# An antibody Fv against the nitrite reductase small subunit

A glutamate on a strand of the Corynebacterium nitrite reductase small subunit stands out at this site, cradled by hydrogen bonds from the backbone of the antibody's heavy-chain loops. All structures and binding outcomes here are computed rather than measured.

Target sequence: MTVTTATRTFTVCRAEELEENLGAGVLLPDGTQIALFRVPTGEPDRAGRMPDSTVFAVSNIDPYSGAAVISRGIVGEVDGEPTVASPLLKQRFSLSDGHSLEDADHRLAVYPVETSGGRILVRC

Starting Fv: VH: EVQLVQSGAEVKKPGASVKVSCKASGYTITVHALHWVRQAPGQGLEWIGGIYVGLGETYYRRKFQGRVTMTADTSTSTVYMELSSLRSEDTAVYYCAREGGFNTGSGSGIGYWGQGTLVTVSS VL: DVQVTQSPSSLSASVGDRVTITCRSSQSILDDDGYNLLSWYLHKPGKAPQLLIYDASNRASGVPDRFSGSGSGTDFTLTISSLQPEDFATYYCLQNYDEIWTFGQGTKVEIK

A model of the two together, with the target as the first chain:
């Protein structure tokens, strides 16, 4: 049996399909379920235009319940840290590193994500 | 405000290397790819490559494969382009550049440019 | 790699003229969502390029109405409806359909 550790980059959607502060659930071709969040942060550019939102990619699987519901979570902020609250039991997770704000025993997987060509790219 | 500020002009001899920096502010360099474009005197714009810091990927135009390396230092929000084995035809202005992204009125086009770095290769 | 070729390489025109520049890609750059990943830039010596048109037909913020883009798939056109003194420059198309980007060779618009 050969074990591979290689990761892959997937094009998941157009950037304009993401609405600010609303989660989007995505099933990647390898079966991984992720939740995307577009969070409106940043500073205006030199022309005074608002800069882009930041996009976060996390597991859609709620580690407390095992349900694929994180994309339906509510975006928030604690001490400058963007968070998502699970719709089921309201546990909060950092969108940056996935740690639970409620205890040390639970975490969301966090995936690298970038925008290019008007598309959202996720590495899984 | 998104800003891309590049290092200053360089003069190099043939066979040397040059490393140009691009310091980004107003966004996190792991969430948007950064690209390098050059223009030699009397020539057109030429894409050199792009670095996807968050994805850990780089893509280079075939003509630069083996001579160009793009790296990043997230702690200083700085991207570097190093071009080795310099020749006189590498004399150009080098730009770092980023797509416009969300709600910026530039979409998938290159909406942000550095000020340019002149690299002169002469003996 | 996707190549893009501009025509003409240069042209001479007077203020007020209608100018048309074409860009042809070696393969379709229409993506699965119906977007043509082609953009147009104005470039003057000593300045960074300026984005004019993205996604083939969308005028970038702050770009005057006299600039318009059209086309789909492999054939694209930039039109300047009435050339102004500040429009004498070199124009480039760019495809960013995939991870390897390609500029056209440029079209220099010169004063007659």
């Amino acid at each position: 049996m050969t074990v591979t550790t290689a990761t892959r980059t997937f094009t998941v959607c157009r950037a304009e399909e993401l609405e600010e502060n609303l989660g989007a659930g995505v099933l990647l071709p390898d079966g991984t379920q992720i939740a995307l969040f577009r969070v409106p942060t940043g500073e205006p550019d030199r022309a005074g235009r608002m800069p882009d939102s930041t996009v976060f990619a996390v597991s859609n699987i709620d580690p407390y319940s095992g349900a694929a519901v994180i994309s339906r979570g509510i975006v928030g902020e604690v001490d400058g840290e963007p968070t998502v609250a699970s719709p089921l039991l309201k546990q909060r997770f950092s969108l940056s590193d996935g740690h639970s704000l409620e205890d040390a025993d639970h975490r969301l997987a966090v995936y690298p994500v970038e925008t290019s060509g008007g598309r959202i790219l996720v590495r899984c | 405000e998104v800003q891309l500020v590049q290092s200053g002009a360089e003069v190099k001899k043939p066979g040397a290397s040059v490393k140009v920096s691009c310091k980004a502010s107003g966004y996190t360099i792991t969430v948007h790819a950064l690209h390098w474009v050059r223009q030699a005197p009397g020539q057109g714009l030429e894409w050199i490559g792009g670095i996807y810091v968050g994805l850990g990927e780089t893509y280079y135009r075939r003509k630069f494969q083996g001579r160009v390396t793009m790296t990043a230092d997230t702690s200083t929000s700085t991207v570097y382009m190093e071009l080795s084995s310099l020749r006189s035809e590498d004399t150009a202005v080098y730009y770092c550049a980023r797509e416009g992204g969300f709600n910026t009125g530039s979409g998938s086009g290159i909406g942000y440019w550095g000020q340019g770095t002149l690299v002169t290769v002469s003996s | 790699d996707v190549q893009v070729t501009q025509s003409p390489s240069s042209l001479s025109a007077s203020v007020g003229d209608r100018v048309t520049i074409t860009c042809r890609s070696s393969q379709s750059i229409l993506d699965d969502d119906g977007y043509n990943l082609l953009s147009w830039y104005l470039h003057k010596p000593g300045k960074a390029p300026q984005l004019l048109i993205y996604d083939a037909s969308n005028r970038a913020s702050g770009v005057p109405d006299r600039f318009s883009g059209s086309g789909s798939g492999t054939d694209f056109t930039l039109t300047i409806s009435s050339l102004q003194p500040e429009d004498f420059a070199t124009y480039y198309c760019l495809q960013n359909y995939d991870e390897i980007w390609t500029f056209g060779q440029g079209t220099k618009v010169e004063i007659k």

HC and LC mark the binder's heavy and light chains, and residues without a chain label belong to the target. Numbering is sequential along each chain, not by an antibody scheme. The glutamate is E114. Elsewhere, HC R98 forms a salt bridge with D52, and the light chain meets R14, E16 and R119.

## Step 1: HC E99R

HC E99, in CDR-H3, rests against S116 and hydrogen-bonds to the G117 backbone. With arginine, predicted affinity decreases sharply. No reliable pose emerges, so the cause is uncertain, but a longer, positive side chain may not fit against this turn. The starting design stays.

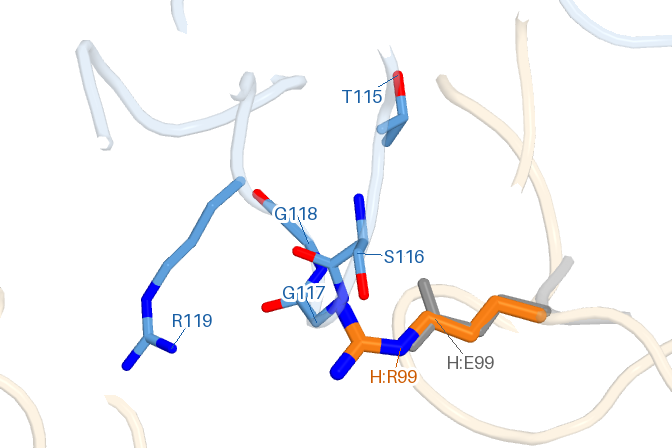
HC E99R laid onto the earlier pose, with the old side chain gray, the new one orange and target residues T115 to R119 blue. The close-ups each come from a single predicted structure, whose polar contacts are dashed; some don't hold up in repeat predictions, and the text doesn't count them.

## Step 2: HC G107Y

HC G107, also in CDR-H3, has no lasting contact with the target. The tyrosine variant is predicted to bind far better and becomes the best design so far. The new residue lies against A15 and E16 and forms a backbone hydrogen bond with G118. Elsewhere, HC E1 pairs with R49, HC G26 bonds to D52 and HC F102 reaches L18. The ring probably covers helix surface that glycine leaves bare.

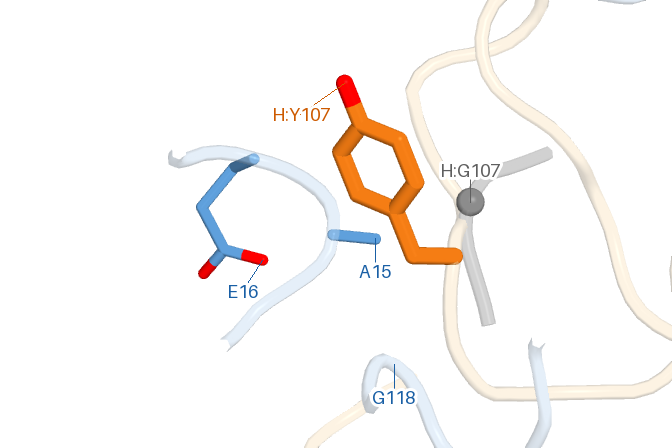
HC G107Y beside A15, E16 and G118.

## Step 3: HC L55I / LC N96Y

HC L55, in CDR-H2, touches P112, E114 and L121, while LC N96 only grazes G117 and R119. Predicted affinity is about the same, and neither change is kept. Isoleucine preserves the backbone hydrogen bonds to E114 and R123, and tyrosine settles against G117. Position 55 seems to accept a similar aliphatic shape.

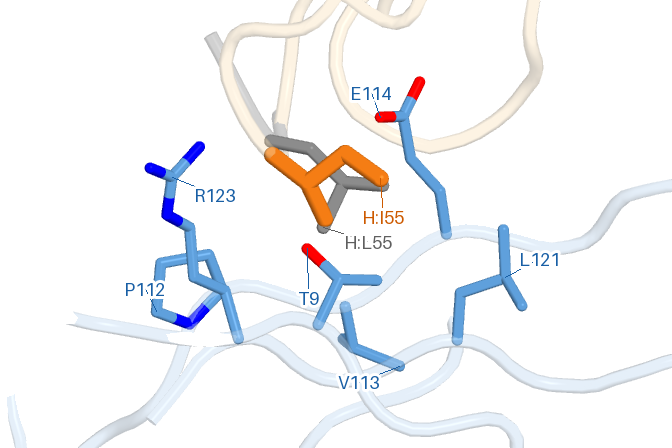
HC L55I among P112, V113, E114, L121 and R123.

## Step 4: HC Y107D

HC Y107 covers A15 and E16. Aspartate is predicted to impair binding, so tyrosine stays. The packing disappears and a negative charge now sits near E16, which suggests both lost burial and repulsion.

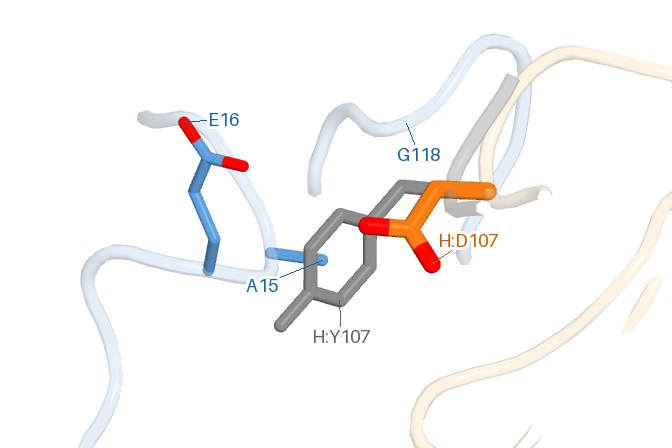
HC Y107D with A15, E16 and G118.

## Step 5: HC Y52D/L55Y

In CDR-H2, HC Y52 contacts E114 and hydrogen-bonds to S116, while HC L55 lies across P112, E114 and L121. The pair ranks far worse and is dropped. The variant cannot be placed with confidence. Aspartate might repel E114 and tyrosine might crowd the strands, but their effects cannot be separated here.

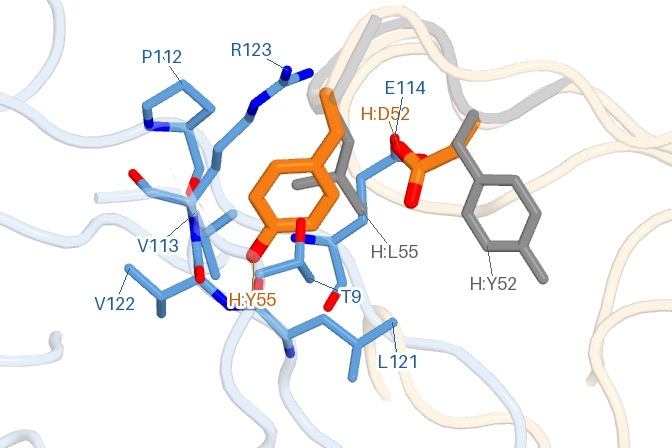
HC Y52D/L55Y laid onto the earlier pose near P112, E114, L121 and R123.

## Step 6: HC L55Y / LC Y97T

The backbone of HC L55 bonds to E114 and R123, and that of LC Y97 to R119. Together these changes are predicted to destabilize the complex greatly, and both are discarded. HC Y55 touches E114 and R123 but loses the backbone bonds and the packing against P112 and L121. Neighboring hydrogen bonds to S116 and T9 also vanish, and LC T97 makes no stable contact. A bulky ring may displace CDR-H2, though this step does not isolate it.

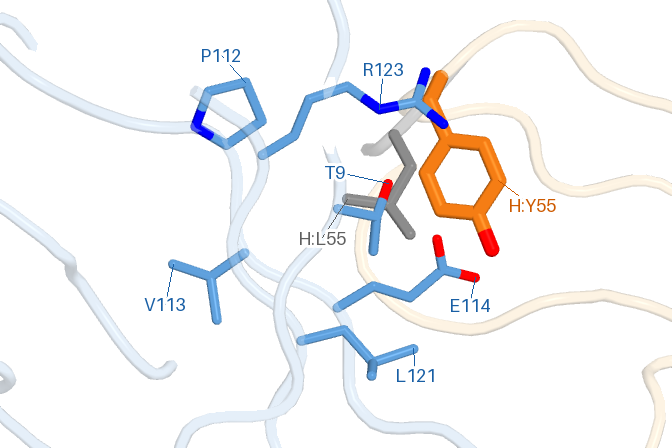
HC L55Y near T9, P112, E114, L121 and R123.

## Step 7: HC N103W

HC N103, in CDR-H3, hydrogen-bonds to the backbone of M50 and P51 and touches D52. Predicted affinity decreases with tryptophan, so asparagine remains. The indole gives up those bonds and moves onto A15, R38 and S53, where it may compete with HC F102.

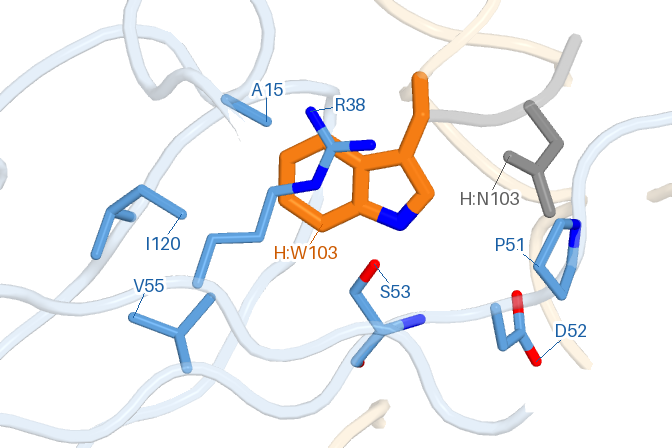
HC N103W with A15, R38, P51, D52 and S53.

## Step 8: HC F102W

HC F102 nestles among A15, L18, R38, S53 and V55. Tryptophan ranks about the same and is not adopted. It reaches T115 and I120 and bonds to the A15 backbone, but loses L18 and a backbone bond to D52. The gains and losses plausibly cancel.

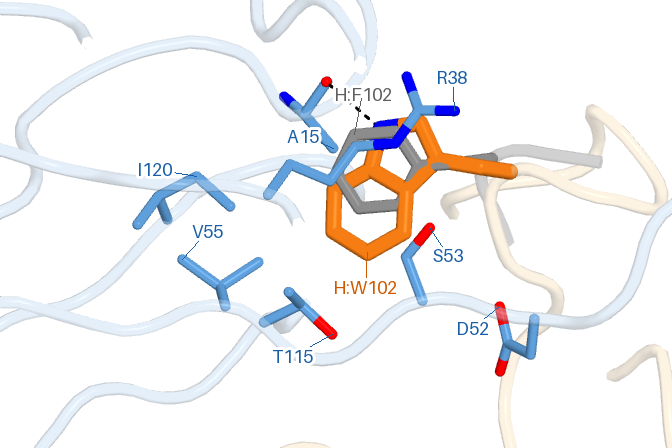
HC F102W among A15, R38, S53, V55, T115 and I120.

## Step 9: HC T30L/G54K

HC T30 brushes V113 and E114, and the HC G54 backbone bonds to E114. This variant is predicted to bind far worse and is set aside. Leucine remains peripheral, while lysine keeps the bond and adds packing against P112 and E114. The contacts do not explain the loss, though the turn may need glycine's backbone freedom.

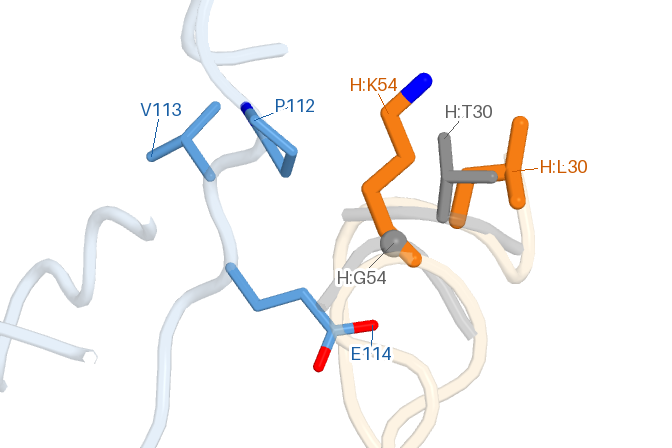
HC T30L/G54K beside P112, V113 and E114.

## Step 10: HC R98E

HC R98, at the base of CDR-H3, forms a salt bridge with D52. Reversing its charge is predicted to destabilize the complex, and arginine is retained. Glutamate finds no steady partner, and the HC G26 bond to D52 also goes. This acidic loop residue apparently favors a positive neighbor.

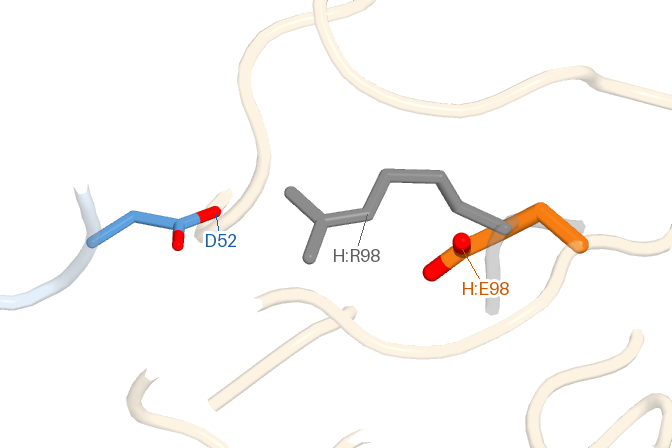
HC R98E with D52.

## Step 11: LC Y97L

LC Y97, in CDR-L3, bonds to R119 through its backbone. Leucine leaves predicted affinity essentially unchanged and is not carried forward. It has no persistent target contact, which suggests that the R119 bond contributes little.

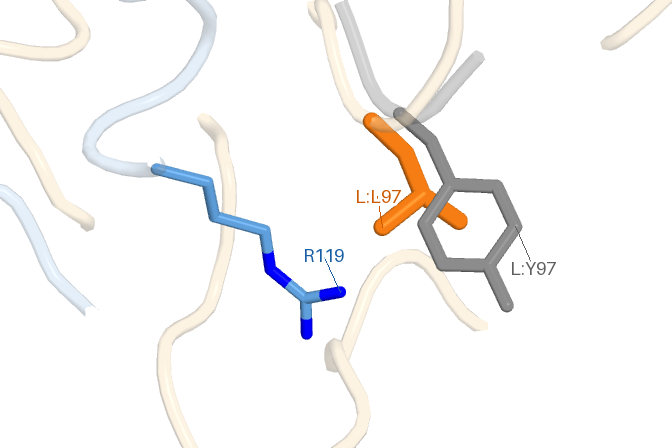
LC Y97L with R119.

## Step 12: HC Y52L

HC Y52 lies against E114 and S116, hydrogen-bonding to the latter. With leucine, predicted affinity increases, making this the best design so far. Leucine keeps the packing without the hydrogen bond, while HC V31 gains contacts with V55 and T115, and HC H32 with S53. The smaller side chain may let CDR-H1 settle closer.

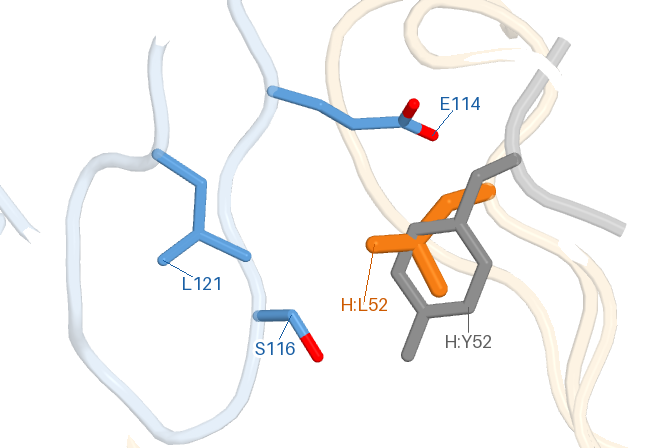
HC Y52L beside E114, S116 and L121.

## Step 13: HC A33K

HC A33, in CDR-H1, pairs backbone to backbone with T115 and touches S116. Lysine ranks about level, so alanine stays. Both contacts survive, consistent with a position that works mainly through its backbone.

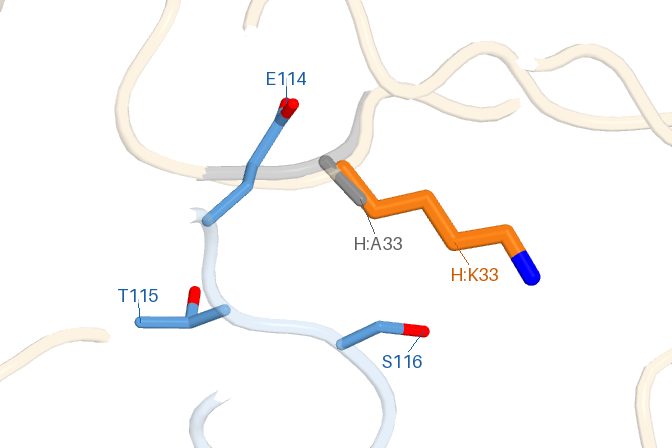
HC A33K along E114, T115 and S116.

## Step 14: HC V31Q/H32R

HC V31 touches T54 and V55 and bonds to T115, while HC H32 bonds to S53 and T115. The pair is predicted to bind about as well as the best design so far and is not kept. Glutamine adds a hydrogen bond to the V55 backbone, and arginine a salt bridge with D52. Losing the links from HC E1 to R49 and HC G26 to D52 may offset them.

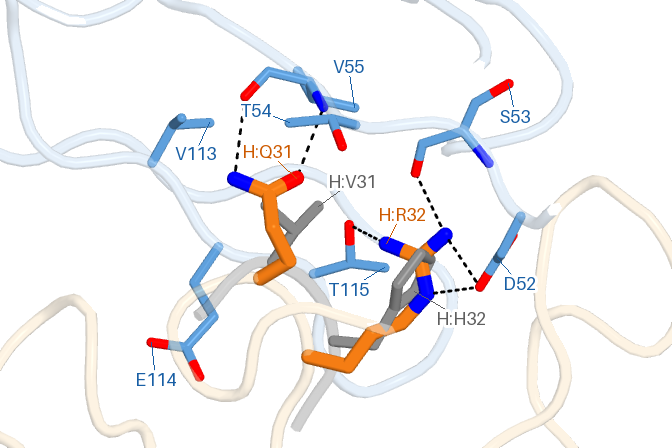
HC V31Q/H32R with D52 to V55 and V113 to T115.

## Step 15: HC G26N

HC G26, in CDR-H1, shares a backbone hydrogen bond with D52. Predicted affinity holds steady with asparagine, which is not adopted. The bond persists, and an added contact with P51 seems to be worth little.

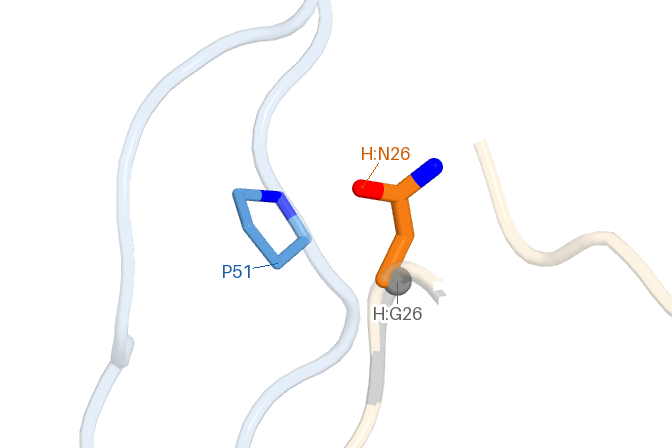
HC G26N beside P51.

## Step 16: HC N103T

HC N103 hydrogen-bonds to M50, P51 and D52. Threonine makes no clear difference to the ranking, and asparagine stays. The new residue bonds only to D52, through both backbone and side chain. Unlike tryptophan, a small polar residue can apparently exchange one set of loop bonds for another.

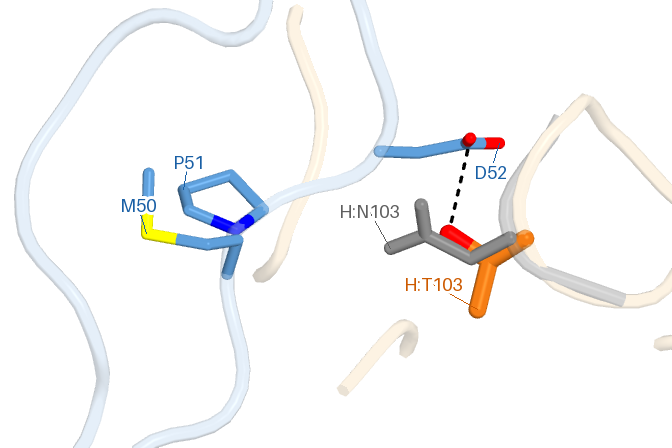
HC N103T with M50, P51 and D52.

## Step 17: HC G26R/V31Q

HC G26 meets only the D52 backbone, and HC V31 contacts T54, V55 and T115. The combination is predicted to improve binding and is kept. Arginine extends along D45 and P51 to bond with the backbone of E43 and R49, while glutamine bonds to the V55 backbone. The HC E1 salt bridge with R49 is lost. Wider coverage of the target loop may explain the gain, but neither change is tested alone.

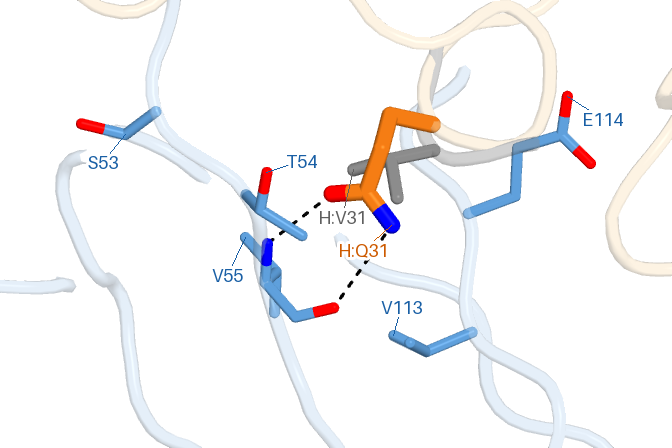
HC V31Q near S53, T54, V55, V113 and E114.

## The final design

The best design overall carries HC G26R/V31Q/Y52L/G107Y. It ranks far better than the start, and its interface is predicted with confidence.

Final Fv: VH: EVQLVQSGAEVKKPGASVKVSCKASRYTITQHALHWVRQAPGQGLEWIGGILVGLGETYYRRKFQGRVTMTADTSTSTVYMELSSLRSEDTAVYYCAREGGFNTGSYSGIGYWGQGTLVTVSS VL: DVQVTQSPSSLSASVGDRVTITCRSSQSILDDDGYNLLSWYLHKPGKAPQLLIYDASNRASGVPDRFSGSGSGTDFTLTISSLQPEDFATYYCLQNYDEIWTFGQGTKVEIK

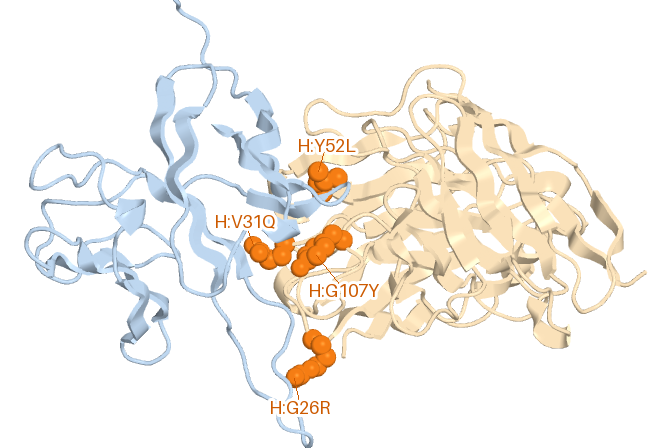
The final complex, with the target pale blue, the binder pale orange and side chains that differ from the start as orange spheres.

## What this target wants

The predictions favor a heavy chain that grips E114 and T115 through the backbone of HC positions 31, 33 and 53 to 55. Around this grip they prefer leucine at HC 52 and accept leucine or isoleucine at HC 55. Variants containing HC Y52D, G54K or L55Y rank far worse, although each comes with a second change.

In CDR-H3, the predictions favor arginine at HC 98 opposite D52, glutamate at HC 99 against the S116 to G118 turn, and tyrosine at HC 107 over A15 and E16. Phenylalanine or tryptophan suits HC 102, and a small polar residue suits HC 103. In CDR-H1, HC R26 and Q31 are favored as a pair, both reaching target backbone. The changes to avoid, on predicted affinity, are charge reversal at HC 98 or 99, an acid at HC 107 and a bulky ring at HC 103.